Antibody Fv variants against a bacterial WYL domain containing protein

The binder, an antibody Fv, covered a largely nonpolar loop, the helical stretch after it and the edge of nearby strands on a bacterial WYL domain containing protein. All structures, and all gains, losses and ties in binding, were computed rather than measured.

Target: MIPKTREEAIQRLSANLCEVVFRKKTTGDVRQMECTLDPQHMPIGTFQSLGNLDRYELQSDIVPVWDTGKSAWRSFDIKTVLNFDVISE

Starting design: VH: EVQLVESGPSLVKPSQTLSLTCSVTGDSVTRGLRNWIRKFPGNKLEFMGYIANDGRTFYKPSLKSRISITRDTSKNQYFLQLNSVTAEDTATYYCARYNLLKDQPVAYIAYWGQGTSVTVSS VL: DIQMTQTTSSLSASLGDGITISCRASQDIKNYLNWYQQKPDGTVKLLIYYTSNLGSGVPSRFSGSGSGTDYSLTISNLEQEDIATYFCQQTYTQTGTFGGGTKLEIK

Co-folded model of the target and the binder:
């Protein structure tokens, strides 16, 4: 099920490793990303590298995530999500 | 020279709280991630939790209900409290510091204390 | 959570030999793998971080390799001071799980 709100998406990502398919607003490209906000799926030290998390909270549609495939912080707009699956708890 | 030294009781009775102190010299207790690790009889190592430079904590989920890690920056110390101990908590306890690479989430334990042996027994 | 397996619990080798210690993860850990040495007196020292990077002051006869789920520590030209137990650790998750250790003895 695709989460309808940013808060619901963050709650699901905070408990799981997910696969998110979304459309980038800048290019129109469809992207598939394995991502999470769950400490159980993130390398040690990742939260210390997210110094600007508070700025994403000011943008009500933007969800910050750890991209496990690229080993980097990424974000997506909740309104552009095409698919959202839990891969692992 | 960075040194970490564990201190606390060597014997704790079941159901009591285990309290340990890590005294840090040659380094600020707010540098790196400040960790508690234990080694069980049989040589199994277990991560217990850490406190980060900003005071955020992370605990191993199986311990979360009974563990607390805190620090006192004025004394350059950090602490472990483990509530409701049983014989299964008998172990050697280590304080440790993770170093983090500047531009990567690469972490490793650069400094280990010498360890303190704790037995939980009536 | 991620299990780390060191299938060899103890090894015996001769001075001057080379040995390889293996560590296997229950899932891909993307090279987030460290190696530690614990001497008989209980002191613990970092050897290798992030699969293959040598820790400060560690002799070059230690090296690490691997990817995915399979990782190795190689010690060449064994010396008496290498008598120790060697532990791998994954840092791909916040729990930082350790392997069971491999004890090295020199005959």
């Amino acid at each position: 099920m695709i989460p309808k709100t940013r808060e619901e998406a963050i709650q699901r990502l905070s408990a799981n490793l997910c696969e998110v398919v979304f459309r980038k607003k800048t290019t129109g490209d469809v992207r598939q990303m394995e991502c999470t906000l769950d400490p159980q799926h993130m390398p040690i030290g990742t939260f210390q590298s997210l110094g600007n998390l508070d700025r994403y909270e000011l943008q009500s549609d933007i969800v910050p995530v750890w991209d496990t495939g690229k080993s980097a912080w990424r974000s997506f707009d909740i309104k552009t999500v095409l698919n959202f699956d839990v891969i692992s708890e | 020279e960075v040194q970490l030294v564990e201190s606390g009781p060597s014997l704790v009775k079941p159901s009591q709280t285990l309290s340990l102190t890590c005294s840090v010299t040659g380094d600020s207790v707010t540098r790196g991630l400040r960790n508690w690790i234990r080694k069980f009889p049989g040589n199994k190592l277990e991560f217990m939790g850490y406190i980060a430079n900003d005071g955020r904590t992370f605990y191993k989920p199986s311990l979360k209900s009974r563990i607390s890690i805190t620090r006192d920056t004025s004394k350059n110390q950090y602490f472990l409290q483990l509530n409701s101990v049983t014989a299964e908590d008998t172990a050697t306890y280590y304080c440790a510091r993770y170093n983090l690479l500047k531009d990567q989430p690469v972490a490793y334990i650069a400094y280990w204390g010498q360890g303190t042996s704790v037995t939980v027994s009536s | 959570d991620i299990q780390m397996t060191q299938t060899t619990s103890s090894l015996s080798a001769s001075l001057g030999d080379g040995i390889t210690i293996s560590c296997r993860a229950s899932q891909d850990i993307k090279n987030y793998l460290n190696w530690y040495q614990q001497k008989p007196d209980g002191t613990v020292k970092l050897l290798i971080y992030y699969t293959s990077n040598l820790g400060s002051g560690v002799p070059s006869r230690f090296s690490g390799s691997g990817s995915g789920t399979d990782y190795s520590l190689t010690i060449s030209n064994l010396e008496q001071e290498d008598i120790a137990t060697y532990f791998c650790q994954q840092t791909y998750t916040q729990t930082g799980t350790f392997g069971g250790g491999t004890k090295l003895e020199i005959k």

Binder residues carry H: for the heavy chain or L: for the light chain, and target residues have no prefix. Numbering is sequential along each chain. Each variant was made from the reference, the best design so far, which was initially the starting design.

Variant 1 was H:Y98R/L:K30L. H:Y98 in CDR-H3 rested against I44, while L:K30 in CDR-L1 grazed T68 and G69. The pair pushed predicted binding downward. No reliable bound structure emerged. A charge beside the nonpolar I44 may have been costly, but the two mutations were not separated.

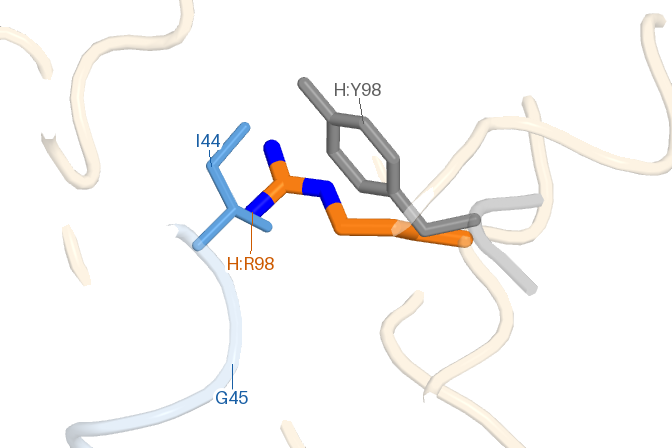
H:Y98R near I44 and G45, with the old side chain gray, the new one orange and target residues blue. Each close-up shows one of several predicted models, with close polar atoms joined by dashes; the text goes by what most predictions agree on, which may be fewer bonds.

Variant 2 was H:R56V/L:Y32E. H:R56 in CDR-H2 brushed F47, and L:Y32 in CDR-L1 lay against P43. In modelled binding, the variant underperformed the reference. Its placement on the target was uncertain. Aromatic rings pair well with proline, so exchanging one for a carboxylate plausibly contributed.

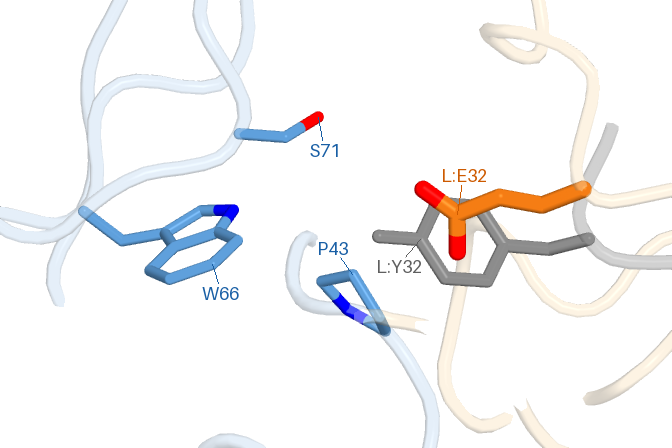
L:Y32E with P43, W66 and S71.

Variant 3 was H:L33T/L:Y92D. H:L33 in CDR-H1 contacted Q48, while L:Y92 in CDR-L3 skimmed H41, M42, P43 and T68. This variant was predicted to be a weaker binder than the reference. Its contacts could not be assigned. Both replacements were smaller and more polar, which may have reduced useful packing.

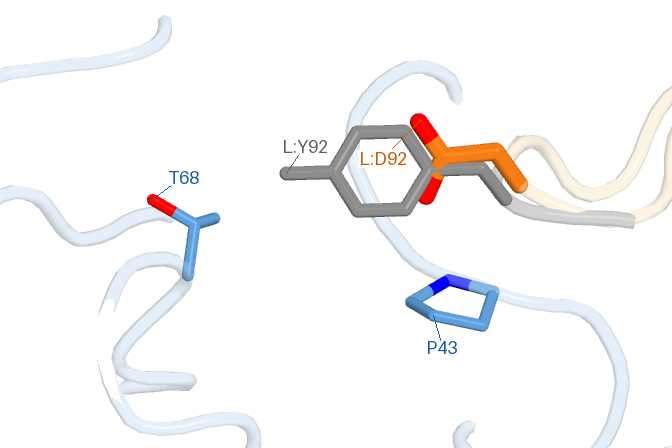
L:Y92D with P43 and T68.

Variant 4 was H:L100W/H:P105T, both in CDR-H3. H:L100 sat against G45 and Q48, and H:P105 against T46 and W66. In the calculation, the pair seemed to hurt binding. The complex was not modelled with confidence. Tryptophan may have crowded the start of the target helix, or losing proline may have loosened the binder loop.

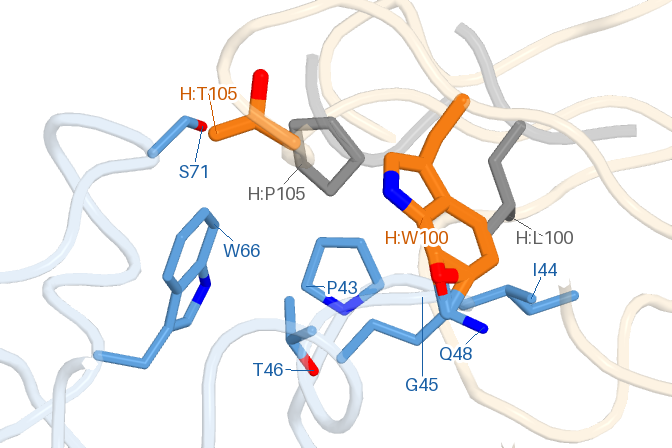
H:L100W/H:P105T with the P43 to T46 stretch, Q48 and W66.

Variant 5 was H:Y98F, which removed the hydroxyl from the ring touching I44. By prediction, it probably bound about as strongly as the reference, and it was not kept. Phenylalanine preserved the I44 contact, and L:Q94 also came to touch I44. The hydroxyl therefore appeared dispensable.

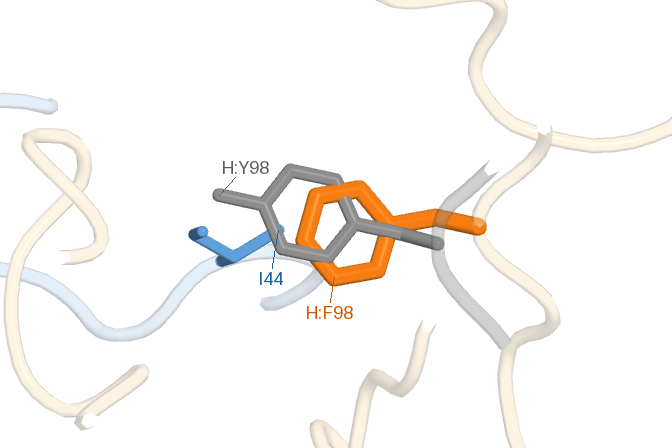
H:Y98F with I44.

Variant 6 was L:T91F/L:Y92R in CDR-L3. L:T91 lay against I44 and shared a backbone-to-backbone hydrogen bond with it, while L:Y92 made only glancing contacts. Affinity was estimated to be lower than that of the reference. No dependable binding geometry was found. A bulky ring at L:91 might have prevented the backbones from meeting, although the arginine could also have been responsible.

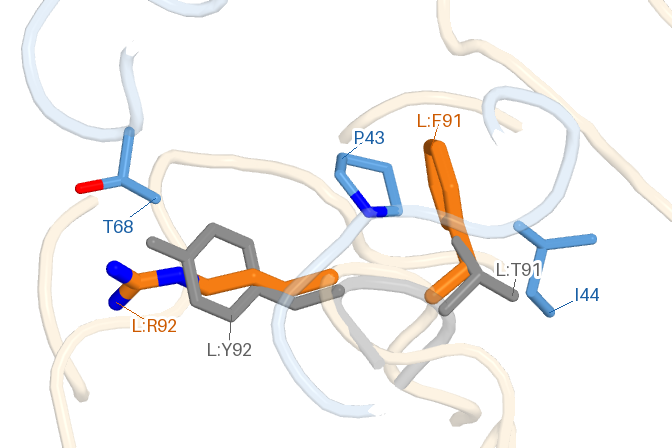
L:T91F/L:Y92R with P43, I44 and T68.

Variant 7 was H:P105M, replacing only the proline that met T46 and W66. The mutation drove computed binding down. The model left the methionine's contacts unresolved. Together with variant 4, this suggested that proline's compact ring or its restraint on the backbone suited this position.

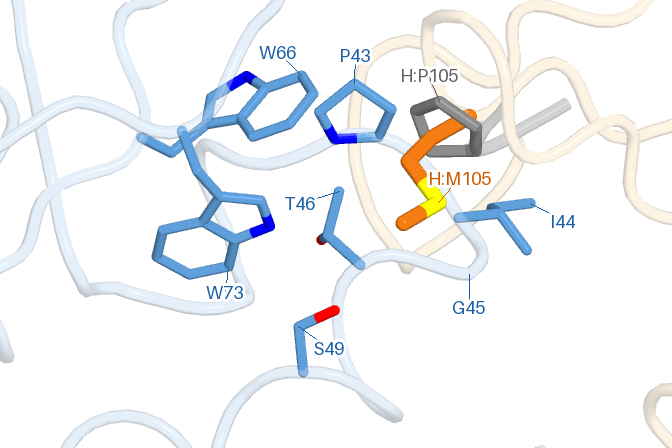
H:P105M with nearby target residues including T46, S49, W66 and W73.

Variant 8 was H:D103E/L:Q94N. H:D103 in CDR-H3 had no persistent target contact, whereas L:Q94 in CDR-L3 touched P39 and hydrogen bonded to the backbone of M42 and P43. Predicted binding paralleled the reference, which remained the starting design. L:N94 bonded to the backbone of P39 and M42 and lay against P39 and I44, while H:Y50 gained contact with F47. The shorter amide apparently offered a comparable way to hold the loop.

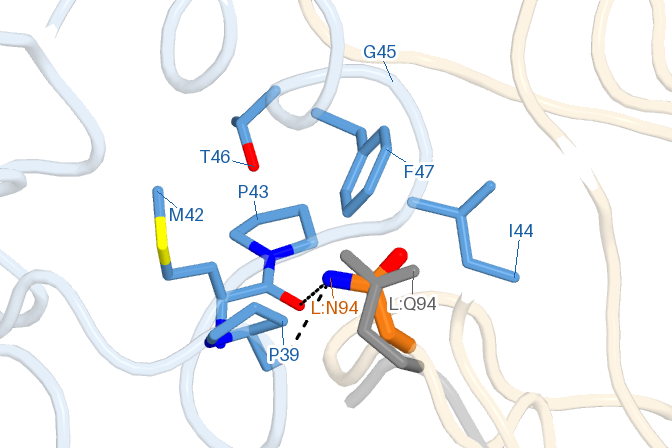
L:Q94N with nearby target residues including P39, M42, P43 and I44.

Variant 9 was H:Y98F/H:L100V, changing the ring beside I44 and the leucine against G45 and Q48. It was predicted to be a stronger binder and became the reference. Both new residues kept those partners, and L:Q94 again reached I44. Since H:Y98F alone had been neutral, valine likely made the difference, by itself or together with phenylalanine. Its compact shape may have fitted better near G45, though the contacts did not reveal why.

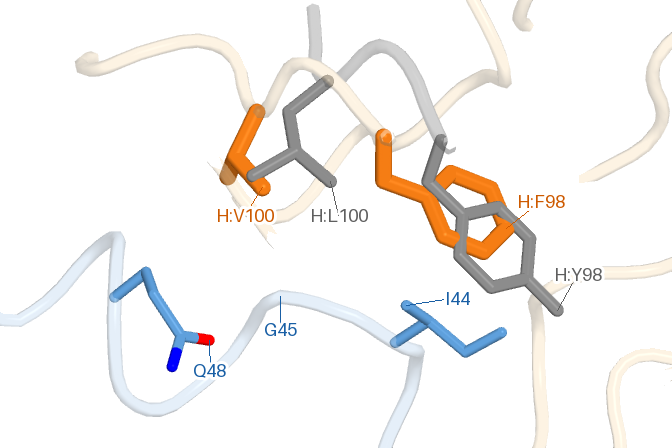
H:Y98F/H:L100V with I44, G45 and Q48.

Variant 10 was H:R56I. In the new reference, this arginine leaned on F47. The mutation seemed to help modelled binding and was carried forward. Isoleucine retained the F47 contact, H:A52 met Q48, and the backbone of H:P105 formed a hydrogen bond to T46. A branched hydrocarbon probably suited the phenyl ring better than a long, charged chain. The similar valine in variant 2 had come with L:Y32E, which may have masked any benefit.

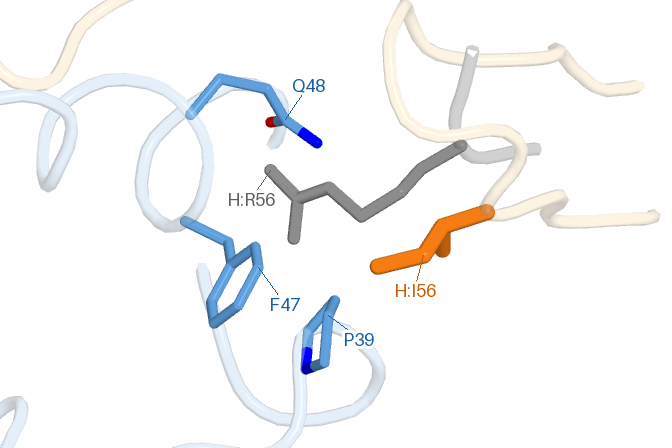
H:R56I with P39, F47 and Q48.

Variant 11 was H:Q104R/H:A107S in CDR-H3. H:Q104 had no stable contact, and H:A107 touched I44. The calculation indicated that it probably bound as strongly as the reference, so neither mutation was adopted. H:R104 only grazed S49, while H:S107 hydrogen bonded to the I44 backbone. That bond may simply have offset the lost alanine packing.

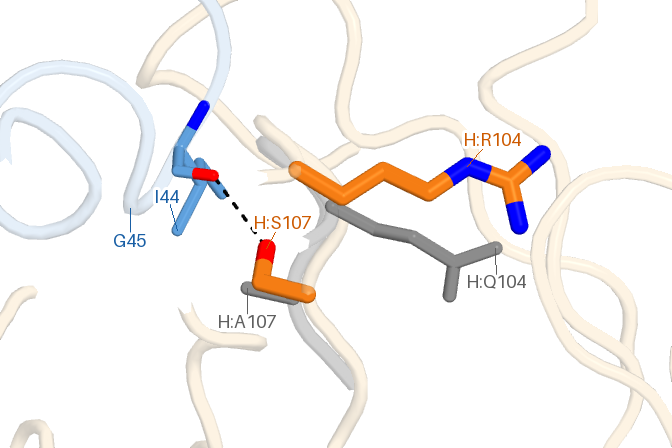
H:Q104R/H:A107S with I44 and G45.

Variant 12 was H:A107S alone, at the alanine beside I44. Its estimated affinity was close to that of the reference, which stayed in place. Serine again bonded to the I44 backbone. A hydroxyl gives up water to form such a bond, which could explain the even trade.

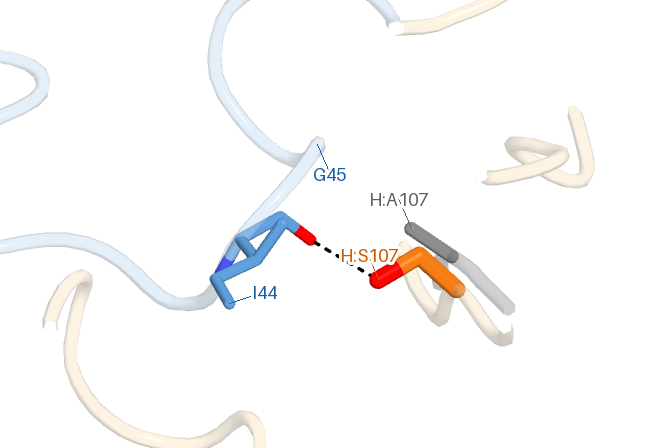
H:A107S with I44 and G45.

Variant 13 was L:Y32V/L:T93I. L:Y32 covered P43, and L:T93 in CDR-L3 lightly touched M42 and I44. The pair pushed predicted binding sharply downward. No trustworthy complex was obtained. As in variant 2, losing the ring over P43 was a plausible cause, but neither variant isolated it, and isoleucine could have disturbed CDR-L3.

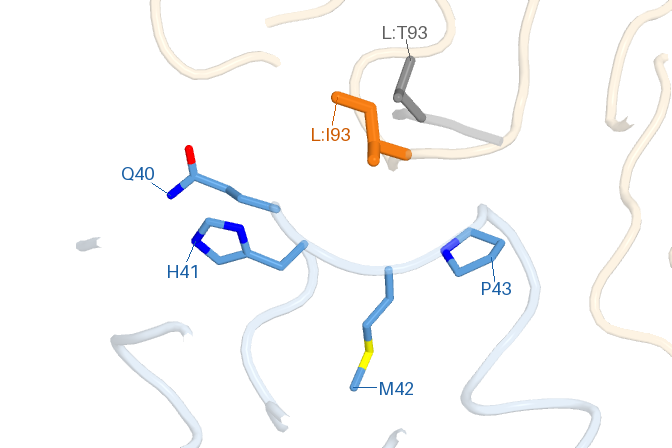
L:T93I with Q40, H41, M42 and P43.

Variant 14 was H:V100S/L:Q94E. H:V100 now rested on G45 and S49. L:Q94 hydrogen bonded to the backbone of P39, M42 and P43 and contacted P39, Q40 and I44. Computed binding underperformed the reference by a wide margin. The new contacts could not be established. Glutamate cannot donate side-chain hydrogen bonds to backbone carbonyls as glutamine and asparagine can, and serine offers less nonpolar surface than valine, so either change could have mattered.

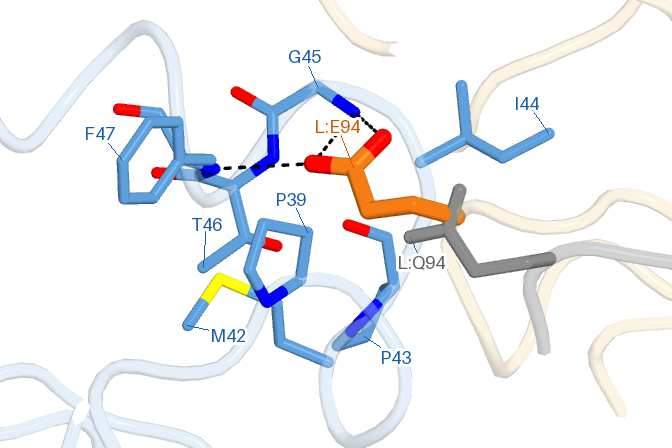
L:Q94E with nearby target residues including P39, M42, P43 and I44.

Variant 15 was H:D103E/H:A107S. The aspartate made no lasting contact, and the alanine sat against I44. This variant was modelled as a stronger binder and became the reference. H:S107 bonded to the I44 backbone, while H:E103 still had no steady partner. H:K102 and H:P105 gained contact with S49, and H:P105 lost its hydrogen bond to T46. Because serine alone had been neutral, glutamate seemed to help in its company, perhaps by shifting CDR-H3. No direct contact explained its effect.

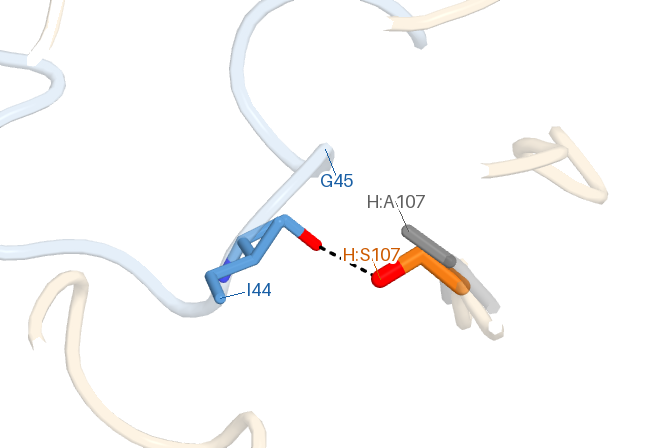
H:A107S with I44 and G45.

The best design overall was variant 15, carrying H:R56I/H:Y98F/H:L100V/H:D103E/H:A107S and an unchanged light chain. Its predicted binding was far better than that of the starting design, and its interface was modelled with confidence.

Final design: VH: EVQLVESGPSLVKPSQTLSLTCSVTGDSVTRGLRNWIRKFPGNKLEFMGYIANDGITFYKPSLKSRISITRDTSKNQYFLQLNSVTAEDTATYYCARFNVLKEQPVSYIAYWGQGTSVTVSS VL: DIQMTQTTSSLSASLGDGITISCRASQDIKNYLNWYQQKPDGTVKLLIYYTSNLGSGVPSRFSGSGSGTDYSLTISNLEQEDIATYFCQQTYTQTGTFGGGTKLEIK

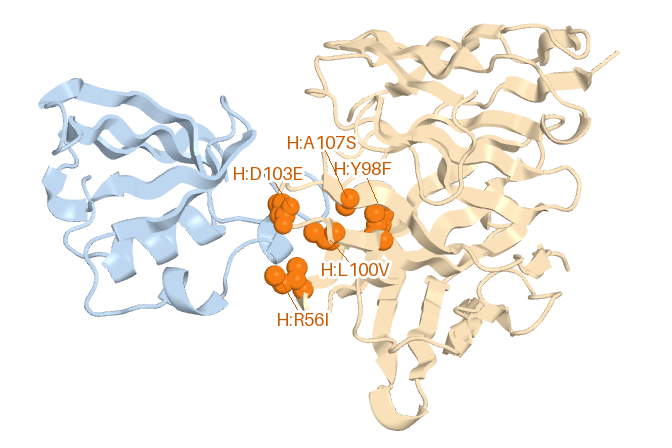
The final complex, with the target pale blue, the binder pale orange and side chains that differ from the start as orange spheres.

The predictions favored a binder that held the target's P39 to G45 loop by both backbone and side chains. I44 was central, surrounded by H:F98, framework residue H:F47, L:T91 and L:Q94, with its backbone bonded to L:T91 and H:S107. The preferred side chains were an aromatic ring at H:98, an amide at L:94, tyrosine at L:32 over P43, and small residues at L:91 and H:107. Serine at H:107 accompanied a gain only when paired with glutamate at H:103.

Toward the helix, the predictions favored compact nonpolar residues: isoleucine at H:56 against P39 and F47, valine at H:100 against G45, and proline at H:105 against T46, S49 and W66. H:L33 and H:A52 flanked Q48, which hydrogen bonded to H:D54, while L:K30 bonded to the G69 backbone.

The clearest change to avoid was replacing H:P105. On the weaker evidence of paired mutations, the predictions also disfavored charge at H:98, L:32 or L:94, bulky rings at H:100 or L:91, small polar residues at H:33 or H:100, and loss of the tyrosines at L:32 and L:92.